Substitutions in a minibinder against Right origin-binding protein

The target is Right origin-binding protein from Enterobacterales.

Target sequence: MTTQQYDHLIVTDLVNWIESHIDDKLLIDDVSRQSGYSKWHIQRKFKAVTGKTIASYIRNRKLTRAALALRKTDRRVLDIALSCGFDNQQTFTRMFRKRFGIAPGLYRANADASAQNFIYPI

Starting binder sequence: SRAMRRRMLRDLSRAVARVREAMRRGGDADGLAEKLYNEIATGLPLEMLSYAEDTLEEVMAEQ

This is the structural model for those sequences.
Amino acid sequence: MTTQQYDHLIVTDLVNWIESHIDDKLLIDDVSRQSGYSKWHIQRKFKAVTGKTIASYIRNRKLTRAALALRKTDRRVLDIALSCGFDNQQTFTRMFRKRFGIAPGLYRANADASAQNFIYPI
Amino acid sequence: SRAMRRRMLRDLSRAVARVREAMRRGGDADGLAEKLYNEIATGLPLEMLSYAEDTLEEVMAEQ
Repeated sequence: MTTQQYDHLIVTDLVNWIESHIDDKLLIDDVSRQSGYSKWHIQRKFKAVTGKTIASYIRNRKLTRAALALRKTDRRVLDIALSCGFDNQQTFTRMFRKRFGIAPGLYRANADASAQNFIYPI
Repeated sequence: SRAMRRRMLRDLSRAVARVREAMRRGGDADGLAEKLYNEIATGLPLEMLSYAEDTLEEVMAEQ
């Protein structure tokens, strides 16, 4: 198995673990422990494979999950934000608008909003 | 917290200087970056670490 193939397997396993813990408050210590790599090496490996930091990946995954919930349910925006691991609605709204170009409430109402900014697990 | 972020940024600034010095001397800059990042990152929330990682990656790319 090549180094590149092995790195993809390591990062894929980590992504699966992150998905199982996406609603937790994760420390880099937790990621390092789970992967078996030092904090520096796992961050570099993850960015090399995915093109993103682990923190950015998790934030984008949380935003995608929130976008799906906004369309699939009638849950309040605050409740969706909290269930996806955001600390408050203000932070969620700012990050959501940055990622999707519109506020969460308008996103729910706008059937034409695209899914092209979605980030899915591997 | 504000104090935690301020300490991280000070430690990062010192780490950048040390890594650059190792690069100038032809030393093991990558090994030093690993050691210093691991020390800085211990116990910090992931969202606080994107800047530190990006900063050290950028420094390493200067060579």

All structures and outcomes here are computed predictions, plausible but not verified by measurement.

The first round makes the substitution Asn38→Met in the starting binder, which serves as the template until a better design replaces it. Due to this change, the predicted interaction is undermined. From the binder's second helix, Asn38 hydrogen bonds to the target backbone at Lys39 and Trp40. Methionine has no amide group to do the same, which may be why the variant cannot be placed reliably on the target. The template keeps Asn38.

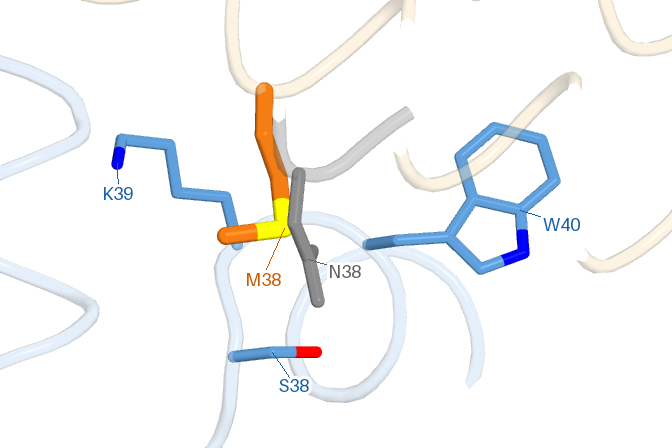
Asn38→Met is shown with the old side chain in gray, the new one in orange, and target residues Ser38, Lys39 and Trp40 in blue. Throughout, dashed lines are the polar contacts of just the one model drawn; the text counts only contacts that most of the models share.

Round two tries Glu34→Lys on the same helix. This variant will presumably show binding on par with the template. The glutamate hydrogen bonds to target Ser38 and rests against target Trp40, while the lysine keeps only the tryptophan contact. Elsewhere, binder Glu53 gains a hydrogen bond to target Gln43, and binder Leu56 loses touch with Trp40. The position appears to tolerate a reversal of charge, but the substitution is not kept.

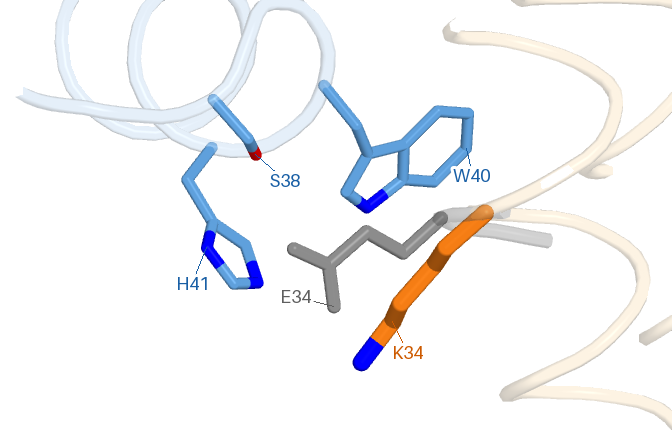
Glu34→Lys is shown beside target Ser38, Trp40 and His41.

Round three pairs Asn38→His in the second helix with Glu57→Arg in the third. Should the binder carry both, its predicted affinity will fall sharply. In the template, Asn38 bonds to the target backbone, and Glu57 lies against target Trp40 and Arg44, forming a salt bridge with the latter. The variant has no dependable bound structure. Histidine may miss the backbone bonds, and arginine may repel Arg44, but the two effects cannot be separated. Both are discarded.

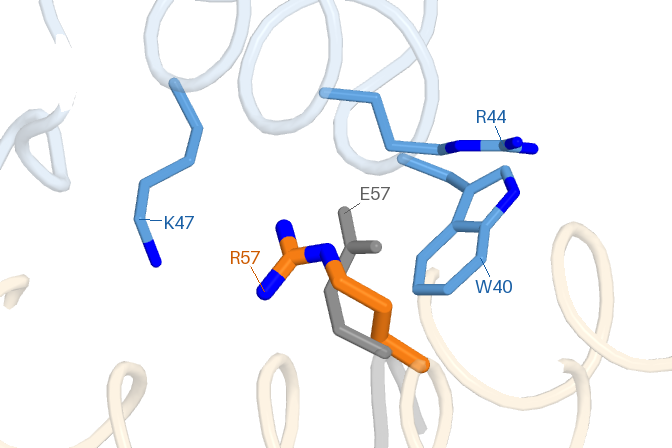
Glu57→Arg is shown with target Trp40, Arg44 and Lys47.

Round four places Ser50→His in the third helix. With this substitution, the modelled interaction is undisturbed. Serine only grazes target Thr53, Ala55 and Ser56, and histidine is just as loosely associated with target Ala55, Ser56 and Arg59. The ring seems to find room without finding a firm partner, and Ser50 stays.

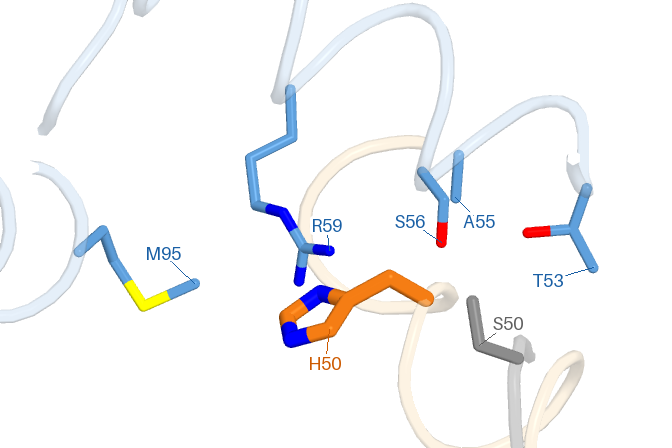
Ser50→His is shown near target Thr53, Ala55, Ser56 and Arg59.

Round five tests Ala41→Arg in the second helix. The variant is expected to show far weaker binding than the template. Alanine's methyl group sits just within reach of target Ile28, Asp29 and Lys39, and with arginine there, no convincing complex emerges. A lightly contacting residue may still have little space around it, and a long, charged side chain probably crowds this spot. Ala41 is retained.

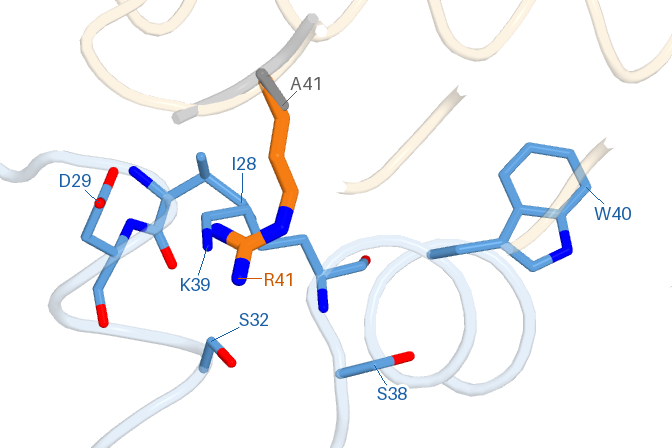
Ala41→Arg is laid onto the template's pose, near target Ile28, Asp29, Lys39 and Trp40.

Round six makes Gly43→Pro in the loop between the second and third helices. Should the binder carry this proline, its computed affinity will fall. The backbone of Gly43 hydrogen bonds to target Asp29, whereas the variant's placement is uncertain. Proline lacks a backbone amide hydrogen and restricts how the chain can turn, so it could disturb either the bond or the loop's shape. The template is unchanged.

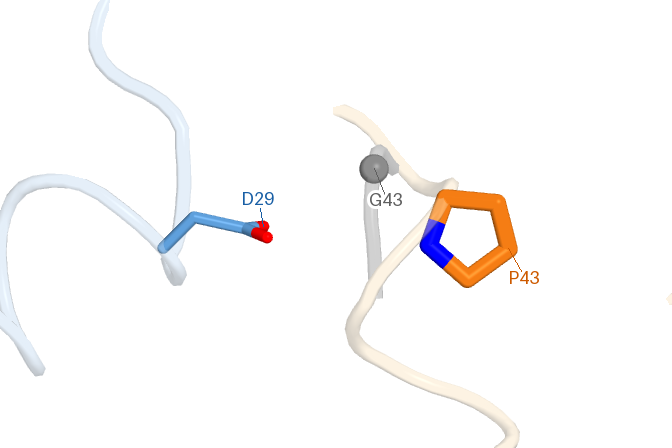
Gly43→Pro is overlaid on the template's pose beside target Asp29.

Round seven tries Gly43→Tyr at the same position. Due to the tyrosine, the predicted interaction is severely undermined. Again there is no trustworthy bound structure in which to look for the bond to target Asp29. Tyrosine has the amide hydrogen that proline lacks, so that alone cannot explain both results. More likely, the loop needs glycine's small size or its access to unusual backbone angles. Gly43 stays.

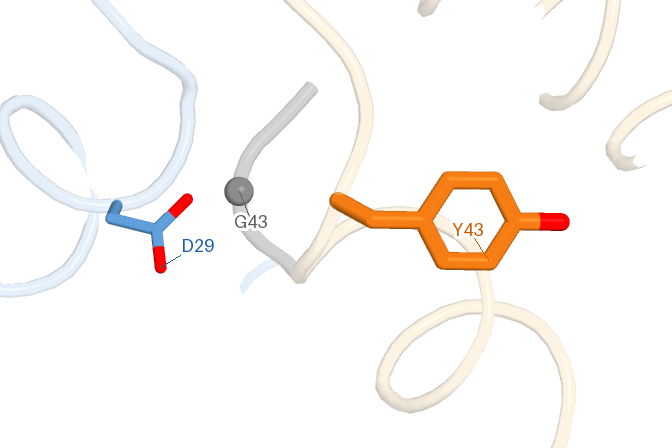
Gly43→Tyr is laid onto the template's pose next to target Asp29.

Round eight returns to the second helix with Ala41→Asp. This variant is predicted to bind far more weakly than the template. Alanine's faint contacts with target Ile28, Asp29 and Lys39 give way to a complex that cannot be modelled with confidence. Repulsion from Asp29 could contribute, but since arginine also fares badly, the simpler inference is that the site accepts added bulk or charge poorly. The alanine remains.

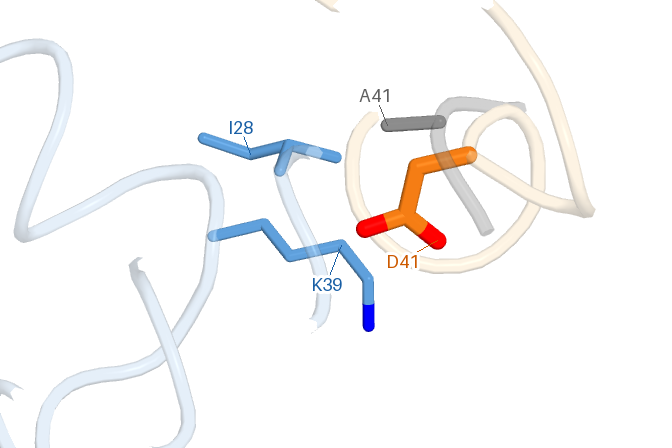
Ala41→Asp is overlaid on the template's pose with target Ile28 and Lys39.

Round nine introduces Glu53→Phe in the third helix. Should the binder carry it, its predicted affinity will rise greatly. Glutamate leans only on target Gln43, while the phenyl ring settles among target Trp40, Gln43, Arg44, Lys47 and Thr53. Although most of these are polar, their carbon segments and the tryptophan ring offer a nonpolar surface that phenylalanine probably covers well. Binder Leu46 also reaches target Val31, and binder Glu57 shifts its salt bridge from target Arg44 to Lys47. This variant becomes the template.

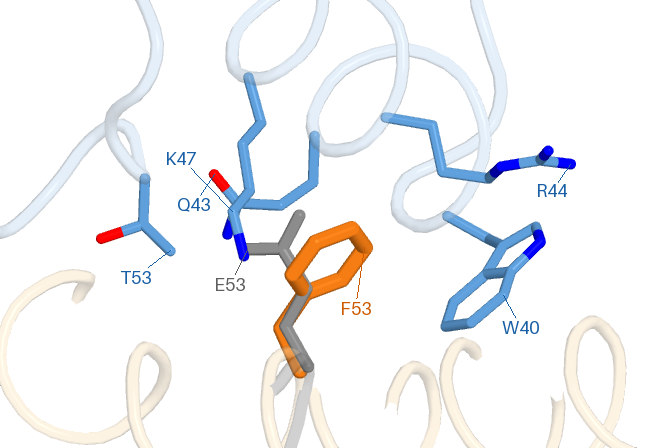
Glu53→Phe is shown among target Trp40, Gln43, Arg44, Lys47 and Thr53.

Round ten combines Thr42→Tyr in the loop with Leu49→Trp in the third helix. The pair leaves the modelled strength of the interaction about the same. Threonine only skims target Asp29 and Lys39, whereas tyrosine lies against Asp29. Leucine meets target Ile28, and tryptophan extends this to target Leu26, Leu27, Val31, Ile54, Ala55 and Ile58. Binder Asp30, Glu34 and Tyr37 gain contacts too, but binder Leu46 loses its hold on target Leu26 and Leu27, including a backbone hydrogen bond to Leu26. The gains and losses may cancel, and neither substitution is carried forward.

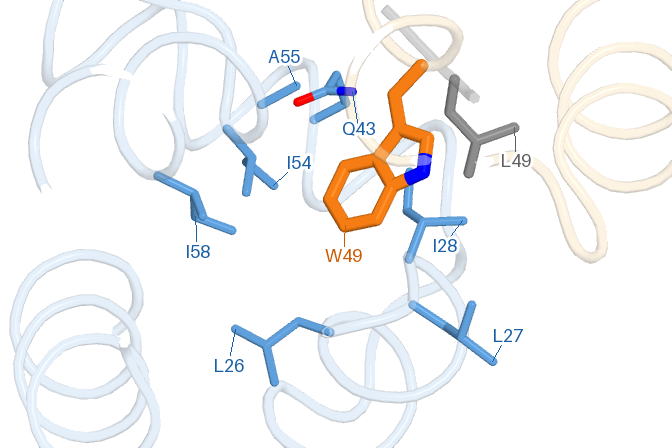
Leu49→Trp is shown with target Leu26, Leu27, Ile28, Ile54, Ala55 and Ile58.

Round eleven makes Tyr37→Gln in the second helix. The variant is expected to show much weaker binding than the template. Tyr37 lies across target Lys39 and Trp40 and hydrogen bonds to target Gln43, while the glutamine variant finds no well-defined position on the target. Glutamine can form hydrogen bonds, but it probably cannot replace the ring's broad face and reach. Tyr37 is kept.

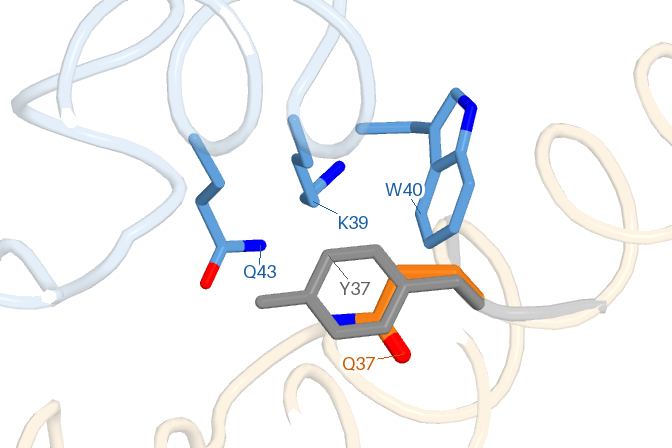
Tyr37→Gln is shown beside target Lys39, Trp40 and Gln43.

Round twelve tries Asp54→Glu in the third helix. Should the binder carry the longer acid, its computed affinity will hold steady. Both side chains form a salt bridge with target Lys47, and glutamate also touches target Thr53. The charge pairing is preserved and the added contact seems to count for little, so the template stands.

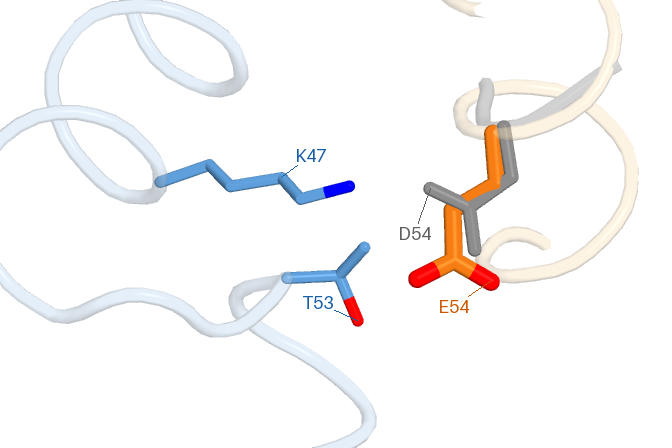
Asp54→Glu is shown with target Lys47 and Thr53.

Round thirteen places Met60→Leu near the end of the third helix. Due to this substitution, the predicted interaction is reinforced. Methionine makes no consistent contact with the target, whereas leucine rests against target Trp40. Binder Glu57 also recovers its salt bridge with target Arg44. The branched, less flexible leucine may give the tryptophan a steadier nonpolar neighbor. Leu60 joins Phe53 in the template.

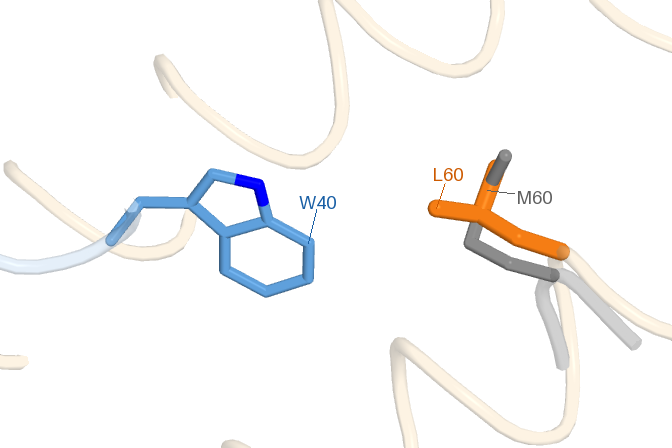
Met60→Leu is shown next to target Trp40.

Round fourteen applies Asp54→Glu to this updated template. The variant will presumably bind about as well as the template does. As before, glutamate keeps aspartate's salt bridge to target Lys47 and adds contact with target Thr53. The two acids appear interchangeable in this setting as well, and the substitution is not adopted.

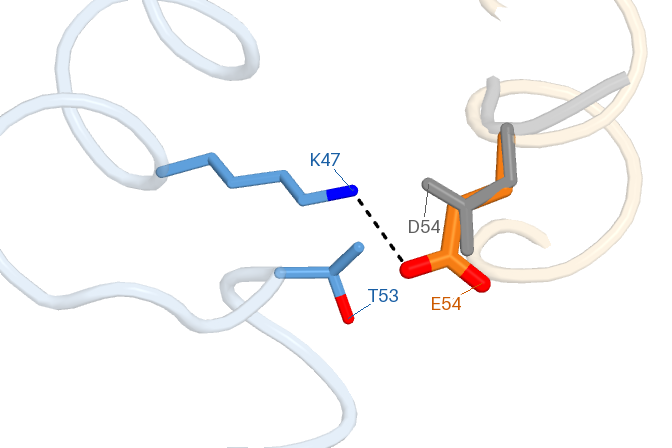
Asp54→Glu is shown beside target Lys47 and Thr53.

Round fifteen makes Glu34→Ala in the second helix. Should the binder carry it, its affinity is predicted to stay level. In the current template, Glu34 hydrogen bonds to target Ser38 and His41 and lies against target Trp40 and His41. Alanine retains only the Trp40 contact. Together with the lysine result, this suggests that these hydrogen bonds add little, perhaps because water satisfies the same groups. The template keeps Glu34.

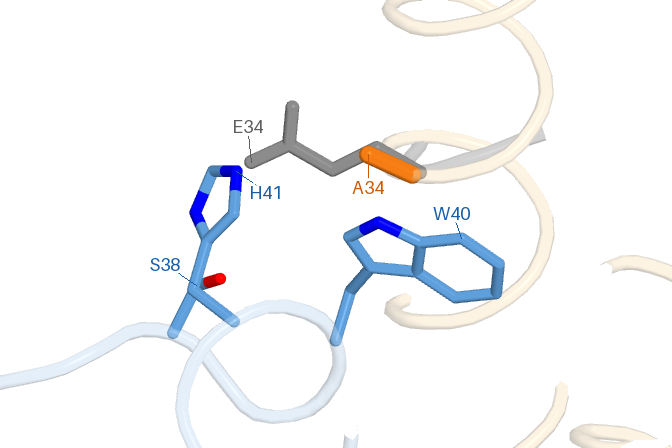
Glu34→Ala is shown with target Ser38, Trp40 and His41.

Round sixteen pairs Ala41→Tyr in the second helix with Leu60→Tyr in the third. Due to these substitutions, the modelled interaction is greatly weakened. In the template, Ala41 brushes target Ile28, Asp29 and Lys39, and Leu60 meets target Trp40. The variant's contacts are too uncertain to read. Crowding at position 41 would fit the arginine and aspartate results, but Tyr60 is not tested alone and may share the blame. Both are dropped.

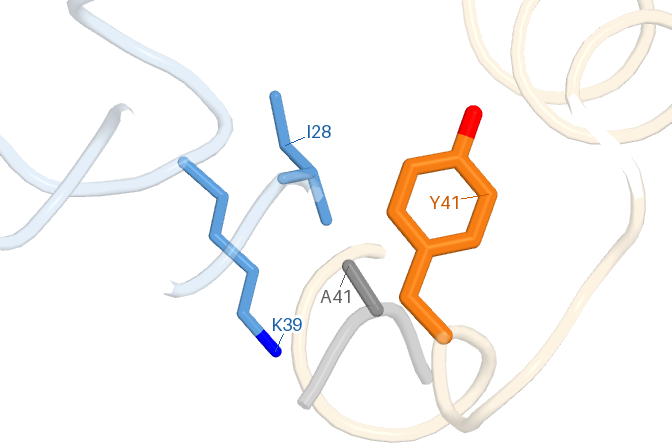
Ala41→Tyr is shown near target Ile28 and Lys39.

Round seventeen combines Leu49→Ala and Asp54→Glu, both in the third helix. This variant is expected to show stronger binding than the template. Alanine keeps leucine's contact with target Ile28, and Glu54 again pairs with target Lys47 and reaches target Thr53. Binder Asp30 gains a salt bridge to target Arg44, while binder Tyr37 and Leu46 settle against target Gln43 and Ala55, respectively. Hydrogen bonds are lost from binder Glu34, Leu46 and Ser50 to target Ser38, Leu26 and Thr53, in that order.

Because Asp54→Glu alone makes little difference to the same template, the gain probably involves Leu49→Ala, by itself or in partnership with Glu54. The binder may seat itself a little differently, though these mixed contact changes offer no clear explanation. Both substitutions enter the template.

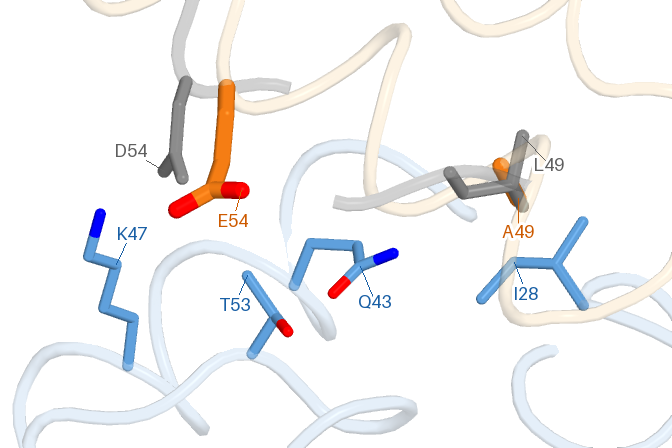
Leu49→Ala and Asp54→Glu are shown with target Ile28, Gln43, Lys47 and Thr53.

Round eighteen tries Pro45→Phe in the loop. Should the binder carry it, its predicted affinity will hold steady. Proline makes only glancing contact with target Leu26 and Leu27. Phenylalanine lies against target Lys25 and Leu27, and binder Leu46 regains its backbone hydrogen bond with target Leu26. The contacts do not explain why this brings no benefit, and Pro45 stays.

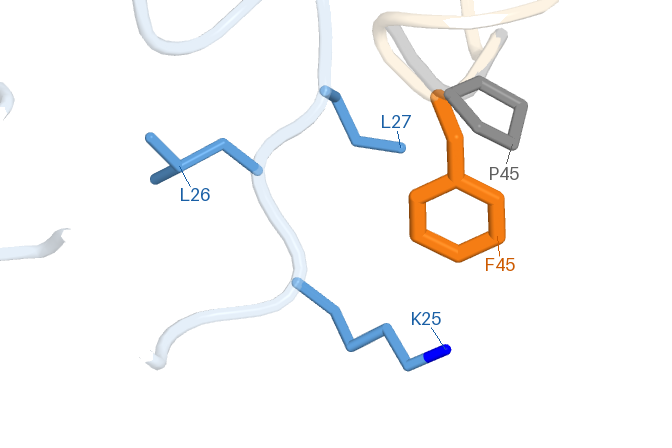
Pro45→Phe is shown beside target Lys25, Leu26 and Leu27.

The best design overall is the template from round seventeen, carrying Leu49→Ala, Glu53→Phe, Asp54→Glu and Met60→Leu. It is predicted to bind far better than the starting design, and its interface is modelled with confidence.

Final binder sequence: SRAMRRRMLRDLSRAVARVREAMRRGGDADGLAEKLYNEIATGLPLEMASYAFETLEEVLAEQ

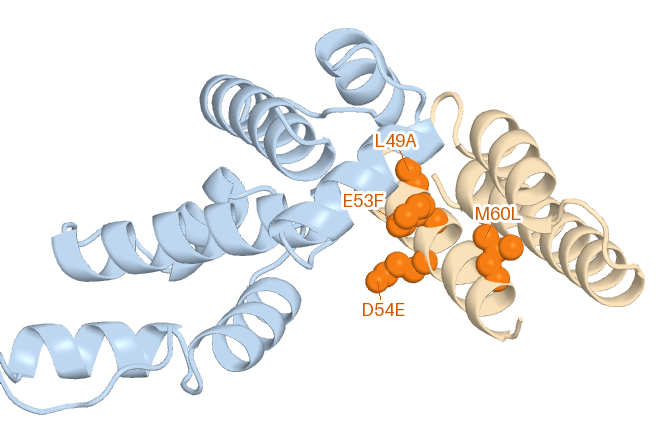
The whole final complex is shown with the target in pale blue, the binder in pale orange, and the side chains that differ from the start as orange spheres.

Above all, the predictions favor a binder that surrounds target Trp40 with aromatic and nonpolar side chains. Binder Tyr37 and Phe53 appear to carry this patch, with leucine preferred to methionine at 60 and further contact from Ala33 and Leu56. Around it, the binder's acids at 30 and 57 pair with target Arg44, and an acid at 54 pairs with target Lys47. Binder Leu46 and Ala49 cover a second nonpolar patch around target Ile28. Between the patches, the predictions favor keeping the binder's Asn38 for its hydrogen bonding to the target backbone, a small, uncharged alanine at 41, and glycine in the loop at 43.

The changes to avoid in the binder are bulk or charge at 41, replacement of Gly43 or Asn38, and loss of the aromatic ring at 37. Position 34 tolerates quite different side chains, while the larger residues tried at 45, at 50, and at 42 and 49 together bring no predicted gain. Added contact alone is not enough for this target, and the clearest predicted reward comes from nonpolar side chains that fit against its Trp40.